Q: The target is a TetR/AcrR family transcriptional regulator from Thermomonosporaceae, and the binder is a nanobody, numbered sequentially along its chain.

Target: MRCIERQRPPDDGASSGGPRSGDRRPGGLRLAEVYDPARPGLPRGRSSLPAPVVRKAQRERLLGAVISAVAEHGYPGTTVAMVVARARVSRKAFYDHFTGLEDCFLTALADAQKVILRELMNAPKGLGEKPSPLAVLQAGLRSYLTLCAREPEYARCILVELPAVGPRALKGRNKAYGAVADVLRLWREHAAKRHPEWPPVEETAYRAAVGAIAELITAHVCAGDAAGLPALHGPLTAILLRILAAPLPYDG

Starting design: QVQLVESGGGLVQAGGSLRLSCAASGRTSSINAMGWFRQAPGKEREIVGAITWLFDVTYYADSVRGRVTISRDYAQNTVYLQMNSLKPEDTAVYYCAAREEASVYPRTKPEDYDYWGQGTQVTVSS

Co-folded model of the target and the binder:
Amino acid sequence: MRCIERQRPPDDGASSGGPRSGDRRPGGLRLAEVYDPARPGLPRGRSSLPAPVVRKAQRERLLGAVISAVAEHGYPGTTVAMVVARARVSRKAFYDHFTGLEDCFLTALADAQKVILRELMNAPKGLGEKPSPLAVLQAGLRSYLTLCAREPEYARCILVELPAVGPRALKGRNKAYGAVADVLRLWREHAAKRHPEWPPVEETAYRAAVGAIAELITAHVCAGDAAGLPALHGPLTAILLRILAAPLPYDG
Amino acid sequence: QVQLVESGGGLVQAGGSLRLSCAASGRTSSINAMGWFRQAPGKEREIVGAITWLFDVTYYADSVRGRVTISRDYAQNTVYLQMNSLKPEDTAVYYCAAREEASVYPRTKPEDYDYWGQGTQVTVSS
Repeated sequence: MRCIERQRPPDDGASSGGPRSGDRRPGGLRLAEVYDPARPGLPRGRSSLPAPVVRKAQRERLLGAVISAVAEHGYPGTTVAMVVARARVSRKAFYDHFTGLEDCFLTALADAQKVILRELMNAPKGLGEKPSPLAVLQAGLRSYLTLCAREPEYARCILVELPAVGPRALKGRNKAYGAVADVLRLWREHAAKRHPEWPPVEETAYRAAVGAIAELITAHVCAGDAAGLPALHGPLTAILLRILAAPLPYDG
Repeated sequence: QVQLVESGGGLVQAGGSLRLSCAASGRTSSINAMGWFRQAPGKEREIVGAITWLFDVTYYADSVRGRVTISRDYAQNTVYLQMNSLKPEDTAVYYCAAREEASVYPRTKPEDYDYWGQGTQVTVSS
């Protein structure tokens, strides 16, 4: 009874992914909780908690705090002092985990992008035996829109604030968008087995589809309307089907 | 719980073919990938090939690429490993494994898999 495999390059010191899903299995990745001022600080000094437990909690707090701070102040307006204050950990503890603000922020975003991909891949799980290609596509899209609406600070950081970090951050986002484009290509290739009349799809269409979706979601997030994202499910389904030359019938 | 039962192993001459089966039962709706591994005496368990459930994406180890094919029977929750042009170095116990967590591409390490069969012996004589 064992799990886990590497299918992607190593992260900047982050461990390989989690082994199981939900309430029943090995811990899967989840998003670090965004700052909550009511949350008590971690114990200090000679704590009864084991050192690895304290260290893990510090890391999770710092990752949530950087997302909260950047979502509120913008990346250029965020400092390590703000992050440690929100996380209720020491500045020394911050530097035990990260080399600086950029390292912390990009680590939080990389973790979030892994969670997003895992949510997309698991979204069709409840559709039963051999679901239709349309149902699979819609489950993934609905899952993504719901995640962004549920986690508006993460959505803002990934879509709006990430470019302010610079070229390394953009390269990381483009790699994540490439992974999503791969999912769309695999979906399209699989769906096409049932539709031999469908035309071939230019390879660039998959990345273009991701870009179109990301731009439309970014516009909603910029307008402060992440909560409205699930309502885009119908229009975005139509856009994906057109860009990917997959004329599946649906009624929105 | 998911139970996996391999079958189809046996003795075969070099250059021959063999088809292994892995039947899954129990909570099979939780499976999102299946893999075939093998372990020769004194060696570590290694990937032979794997297939994802959602889009049937396959992976084959370099040592067997071009000689093996994984396929599925959707109705019976069974995965097959067709092995052709068998060599004496293919002699091993072959294990079926299943993974609950979905991934874009097949995972290839034993620790990535949640459920394991008991194994079936394949012996390739020269």

How does it sit?

A: Every structure and outcome here is computed, and none is measured. From CDR2, L54 rests on target P124 and V136, F55 on target V136, L186, W187 and H190, and V57 on target L186. From CDR3, A102, V104 and Y105 pack against target helices, while E101 forms a salt bridge with target R118. Each round is compared with the reference, the best design so far.

Q: Binder S103, in CDR3, grazes target M121. Does the S103M variant bind more tightly than the reference?

A: No, predicted binding is far weaker, and no reliable pose emerges. Methionine may be too bulky amid the loop's contact residues.

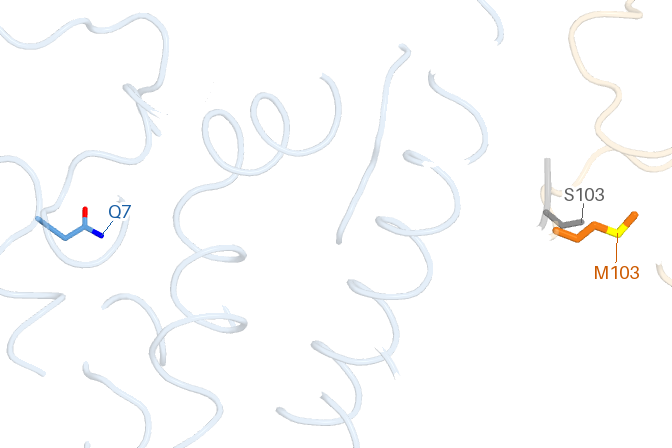
S103M near target Q7, with the old side chain gray, the new one orange and target residues blue. Here and below, any dashes link polar atoms that lie close in one sampled model; only those that persist from model to model count as bonds in the text.

Q: D112, in CDR3, has no steady target contact. Does D112I tend to improve or spoil binding?

A: It is predicted to spoil it, leaving the pose uncertain. Lost contacts cannot explain this; perhaps aspartate supports the loop's shape.

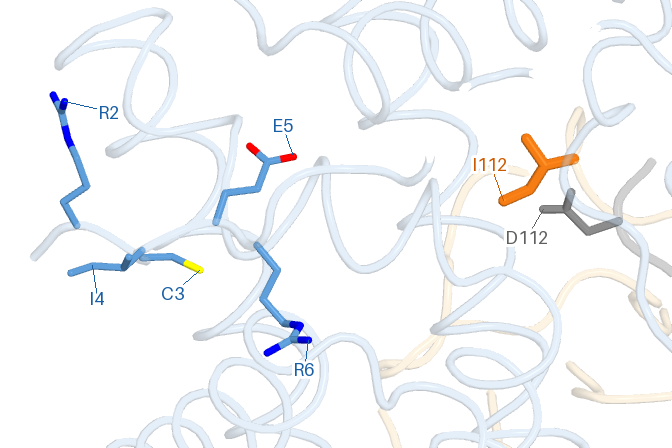
D112I with target residues R2 through R6.

Q: L54, in CDR2, lies against target P124 and V136. Is the binder improved by L54I?

A: It appears not; predicted binding worsens, with no dependable pose. Isoleucine is similarly hydrophobic but branches nearer the backbone, so shape probably matters.

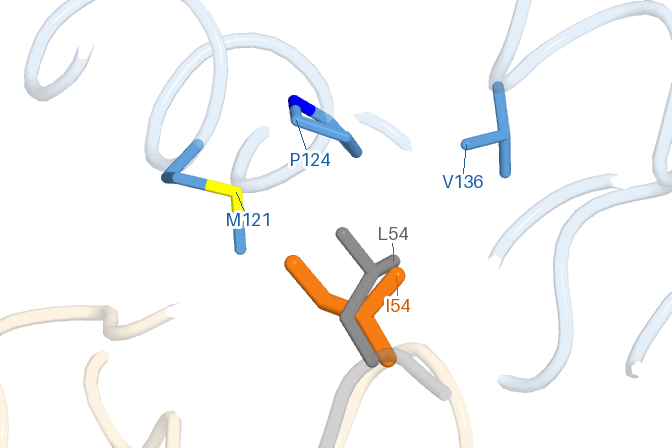
L54I with target M121, P124 and V136.

Q: N32, in CDR1, only brushes target N122 and K125. How would N32M change engagement?

A: It weakens modelled engagement. Methionine packs against target R118, M121 and N122, but in a different pose. A small polar residue may suit the original arrangement better.

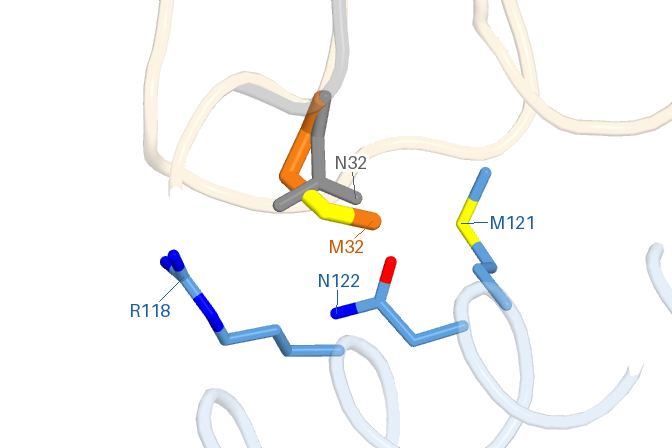
N32M with target R118, M121 and N122, the old binder laid onto the new pose.

Q: R107, in CDR3, has no lasting hold on the target. Does R107K make the association less stable?

A: No, predicted stability is about the same. Lysine keeps the charge and makes no steady contact either. The pose shifts, adding backbone hydrogen bonds from binder S29 and I31 to target K125 and packing of binder L54 on target M121, without net benefit.

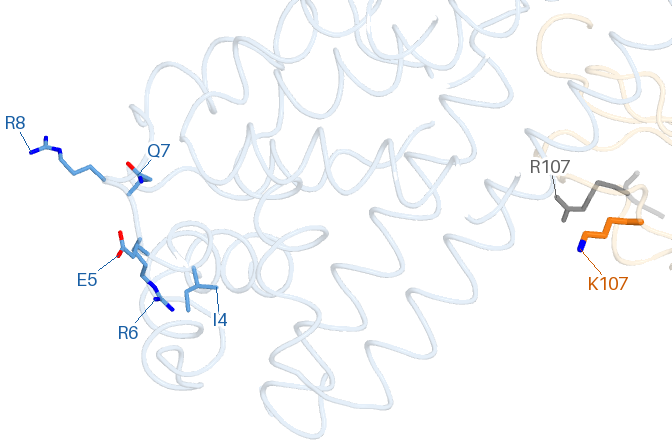
R107K with target residues I4 through R8.

Q: E111, also in CDR3, lacks a steady target partner. Does E111F bind more tightly?

A: No, computed binding is essentially unchanged. The pose shifts, but the ring finds no stable contact, which likely explains the indifference.

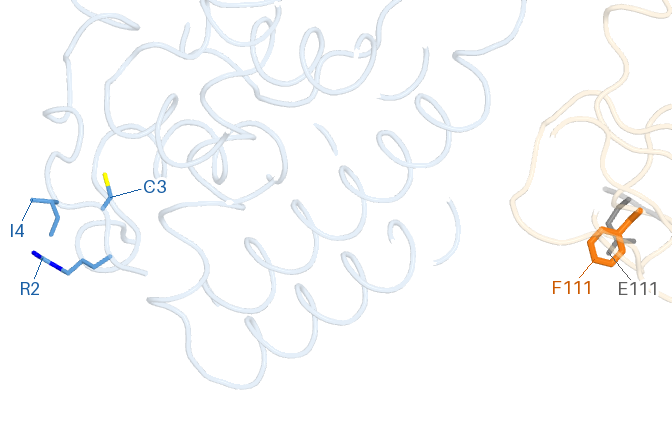
E111F with target R2, C3 and I4.

Q: R27, in CDR1, makes no consistent target contact. Does R27D help or harm binding?

A: It seems to do neither in the prediction. Despite a shifted pose, aspartate also stays unengaged, so charge here probably matters little.

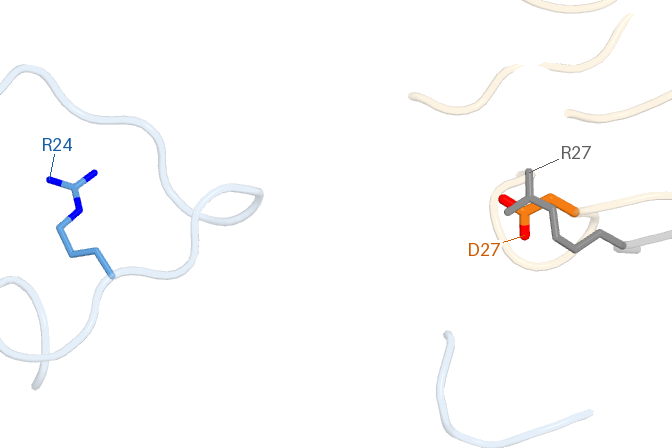
R27D with target R24.

Q: Y113, in CDR3, has no steady contact with the target. Is Y113D an improvement?

A: It appears not; modelled binding worsens. Aspartate is unengaged too, and the shifted pose gains the same contacts seen with R107K. These don't explain the loss; tyrosine may help brace CDR3.

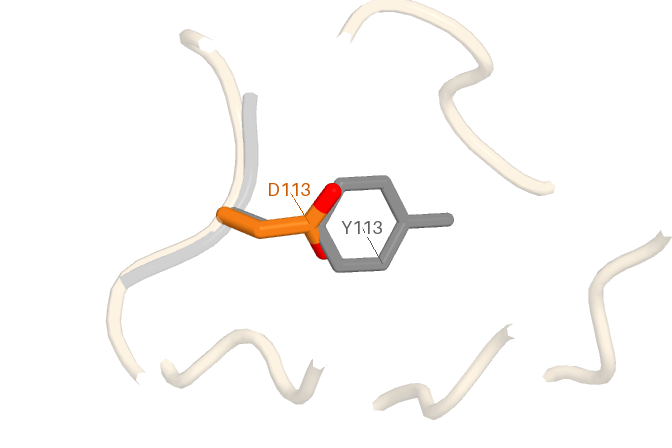
Y113D, the old binder laid onto the new pose, with no target residue close enough to draw.

Q: E101, in CDR3, forms the salt bridge with target R118. What would E101D do to engagement?

A: It is expected to weaken it. The binder adopts a different pose, where aspartate packs and pairs with target R59 instead. Being one carbon shorter, it may reach R118 poorly.

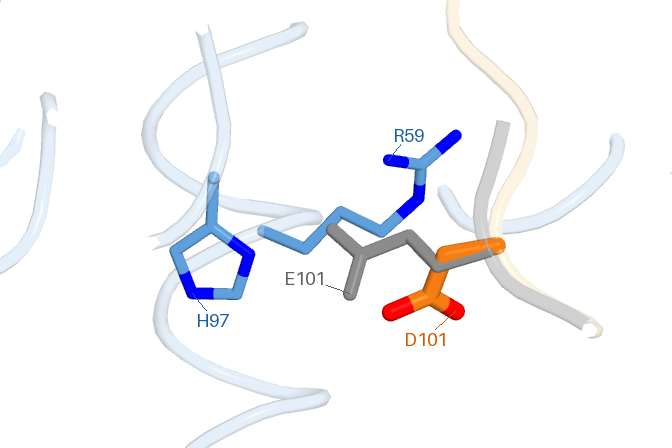
E101D with target R59 and H97, the old binder laid onto the new pose.

Q: D114, in CDR3, has no persistent target contact. Does D114E destabilize the association?

A: No, computed stability is about the same. The pose shifts, but glutamate keeps the charge and gains no steady partner, so its extra length seems immaterial.

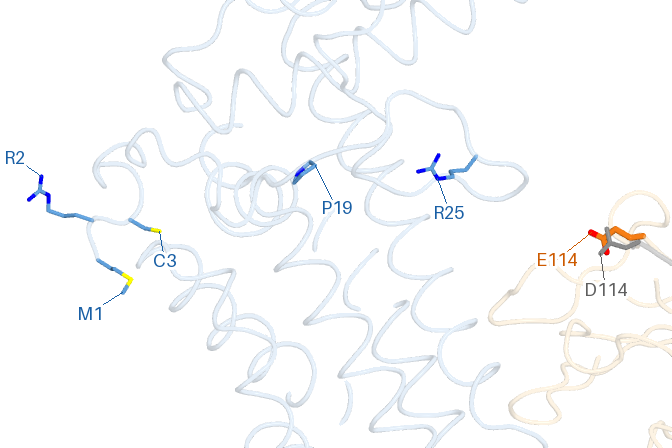
D114E with target M1, R2, C3, P19 and R25.

Q: V104, in CDR3, packs against target L117, M121 and V183. Does V104P bind more tightly?

A: Yes, it is predicted to bind more tightly, and becomes the reference. The pose shifts, and of those partners proline keeps only V183. Added packing at this position is therefore an unlikely cause; the ring may hold CDR3 in a suitable shape.

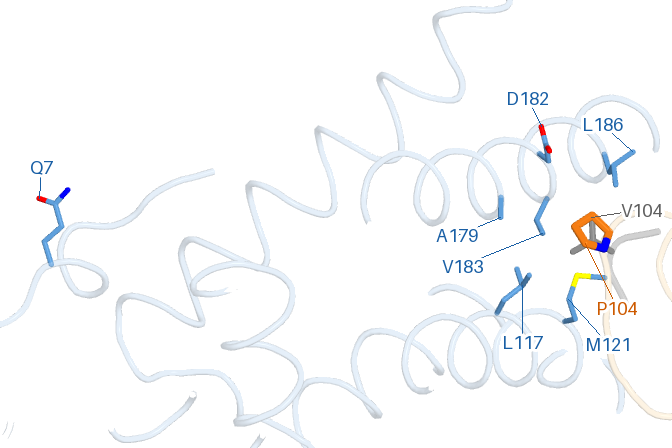
V104P with target residues including L117, M121, D182 and V183.

Q: Binder L54 now rests on target M121 and P124. Does L54H tend to improve or spoil binding?

A: It is predicted to spoil it badly, and no trustworthy pose remains. A polar ring likely suits this hydrophobic patch poorly. Together with L54I, this suggests that both leucine's shape and its nonpolar character count.

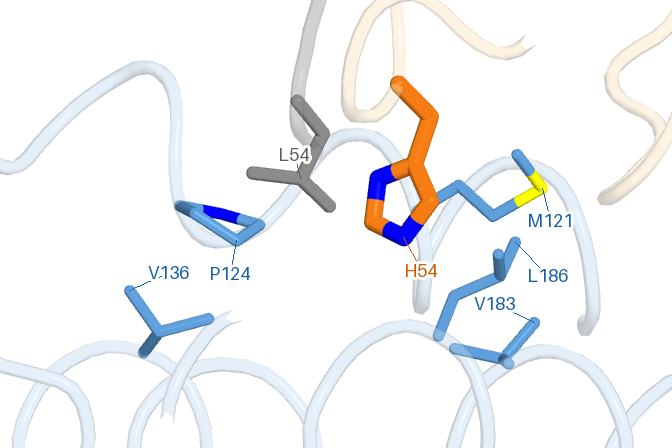
L54H with target M121, P124, V136, V183 and L186.

Q: V57, in CDR2, leans on target L186. Is the binder improved by V57I?

A: It appears not; predicted binding worsens greatly. Isoleucine still touches L186, so the contacts leave this unexplained. Its extra carbon may crowd a snug fit.

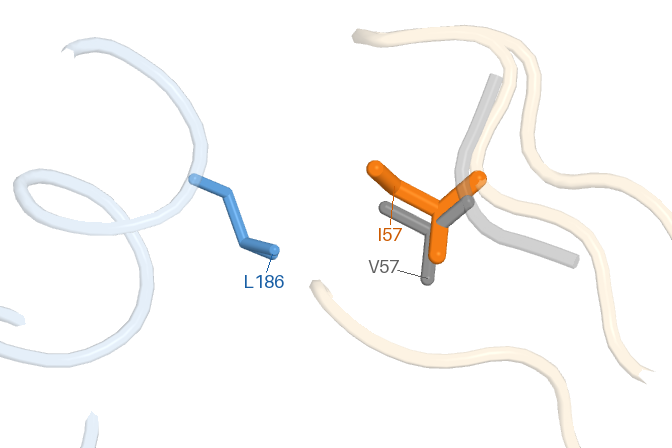
V57I with target L186.

Q: A102, in CDR3, sits against target R118 and M121. How would A102Y change engagement?

A: It weakens computed engagement. Tyrosine keeps target M121 but trades packing on R118 for L117. The large ring probably fits poorly so close to the helix.

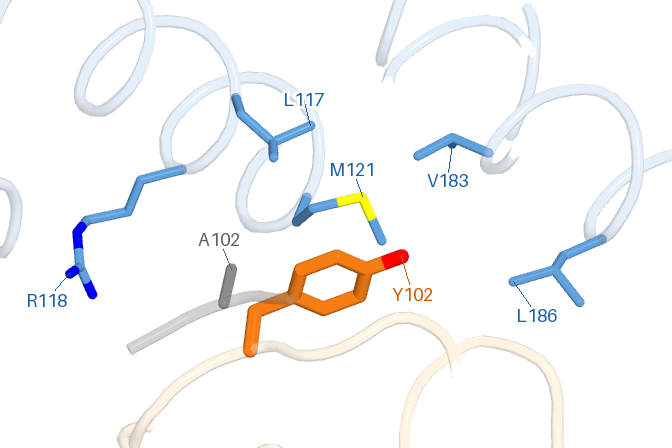
A102Y with target L117, R118, M121, V183 and L186.

Q: With that alanine still against target R118 and M121, does A102P make the association less stable?

A: No, the modelled association becomes more stable, and this variant becomes the reference. Proline retains both partners. Unlike tyrosine it is compact, and it may stiffen the loop further.

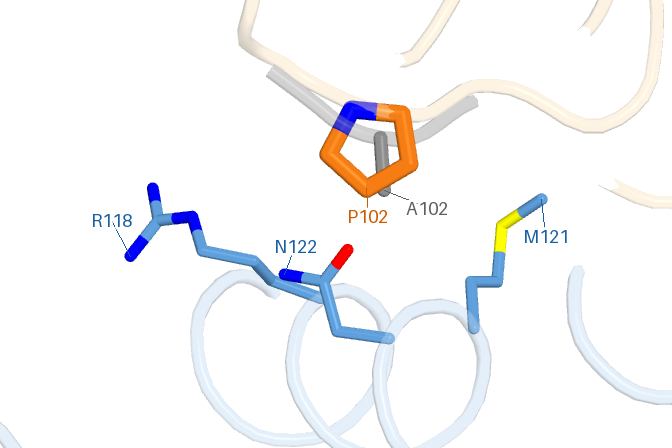
A102P with target R118, M121 and N122.

Q: Which design is best overall?

A: The one carrying V104P and A102P. It is predicted to bind far better than the start, though confidence in its interface is moderate.

Final design: QVQLVESGGGLVQAGGSLRLSCAASGRTSSINAMGWFRQAPGKEREIVGAITWLFDVTYYADSVRGRVTISRDYAQNTVYLQMNSLKPEDTAVYYCAAREEPSPYPRTKPEDYDYWGQGTQVTVSS

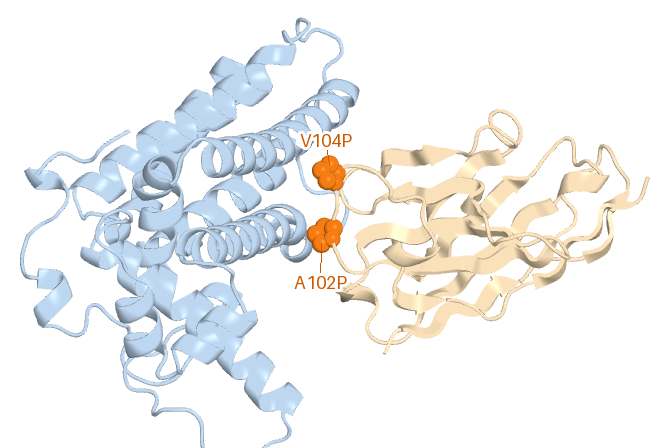
The final complex, target pale blue and binder pale orange, with side chains that differ from the start as orange spheres.

Q: What does this target want from a binder?

A: The predictions favor closely fitted nonpolar side chains on its helices. In CDR2, that means L54 on target M121 and P124, V57 on target L186, and the aromatic F55, never varied here, on target V136, L186, W187 and H190. In CDR3, they favor compact, rigid prolines: P102 on target R118 and M121, and P104 on target M121, D182 and V183.

Polar contacts complete the modelled interface. Binder E101 seems to need glutamate's length to reach target R118. Binder Y105, also unvaried, packs on target D182 and L186 and hydrogen-bonds to R185. In CDR1, N32 hydrogen-bonds to target N122 and K125, and the backbones of S29 and I31 bond to that same lysine.

The predictions disfavor bulky replacements at binder positions 32, 102 and 103, histidine at 54, and even conservative swaps at 54, 57 and 101. Positions 27, 107, 111 and 114 tolerate the substitutions tried, but lacking contacts does not make a residue dispensable: D112 and Y113 appear worth keeping.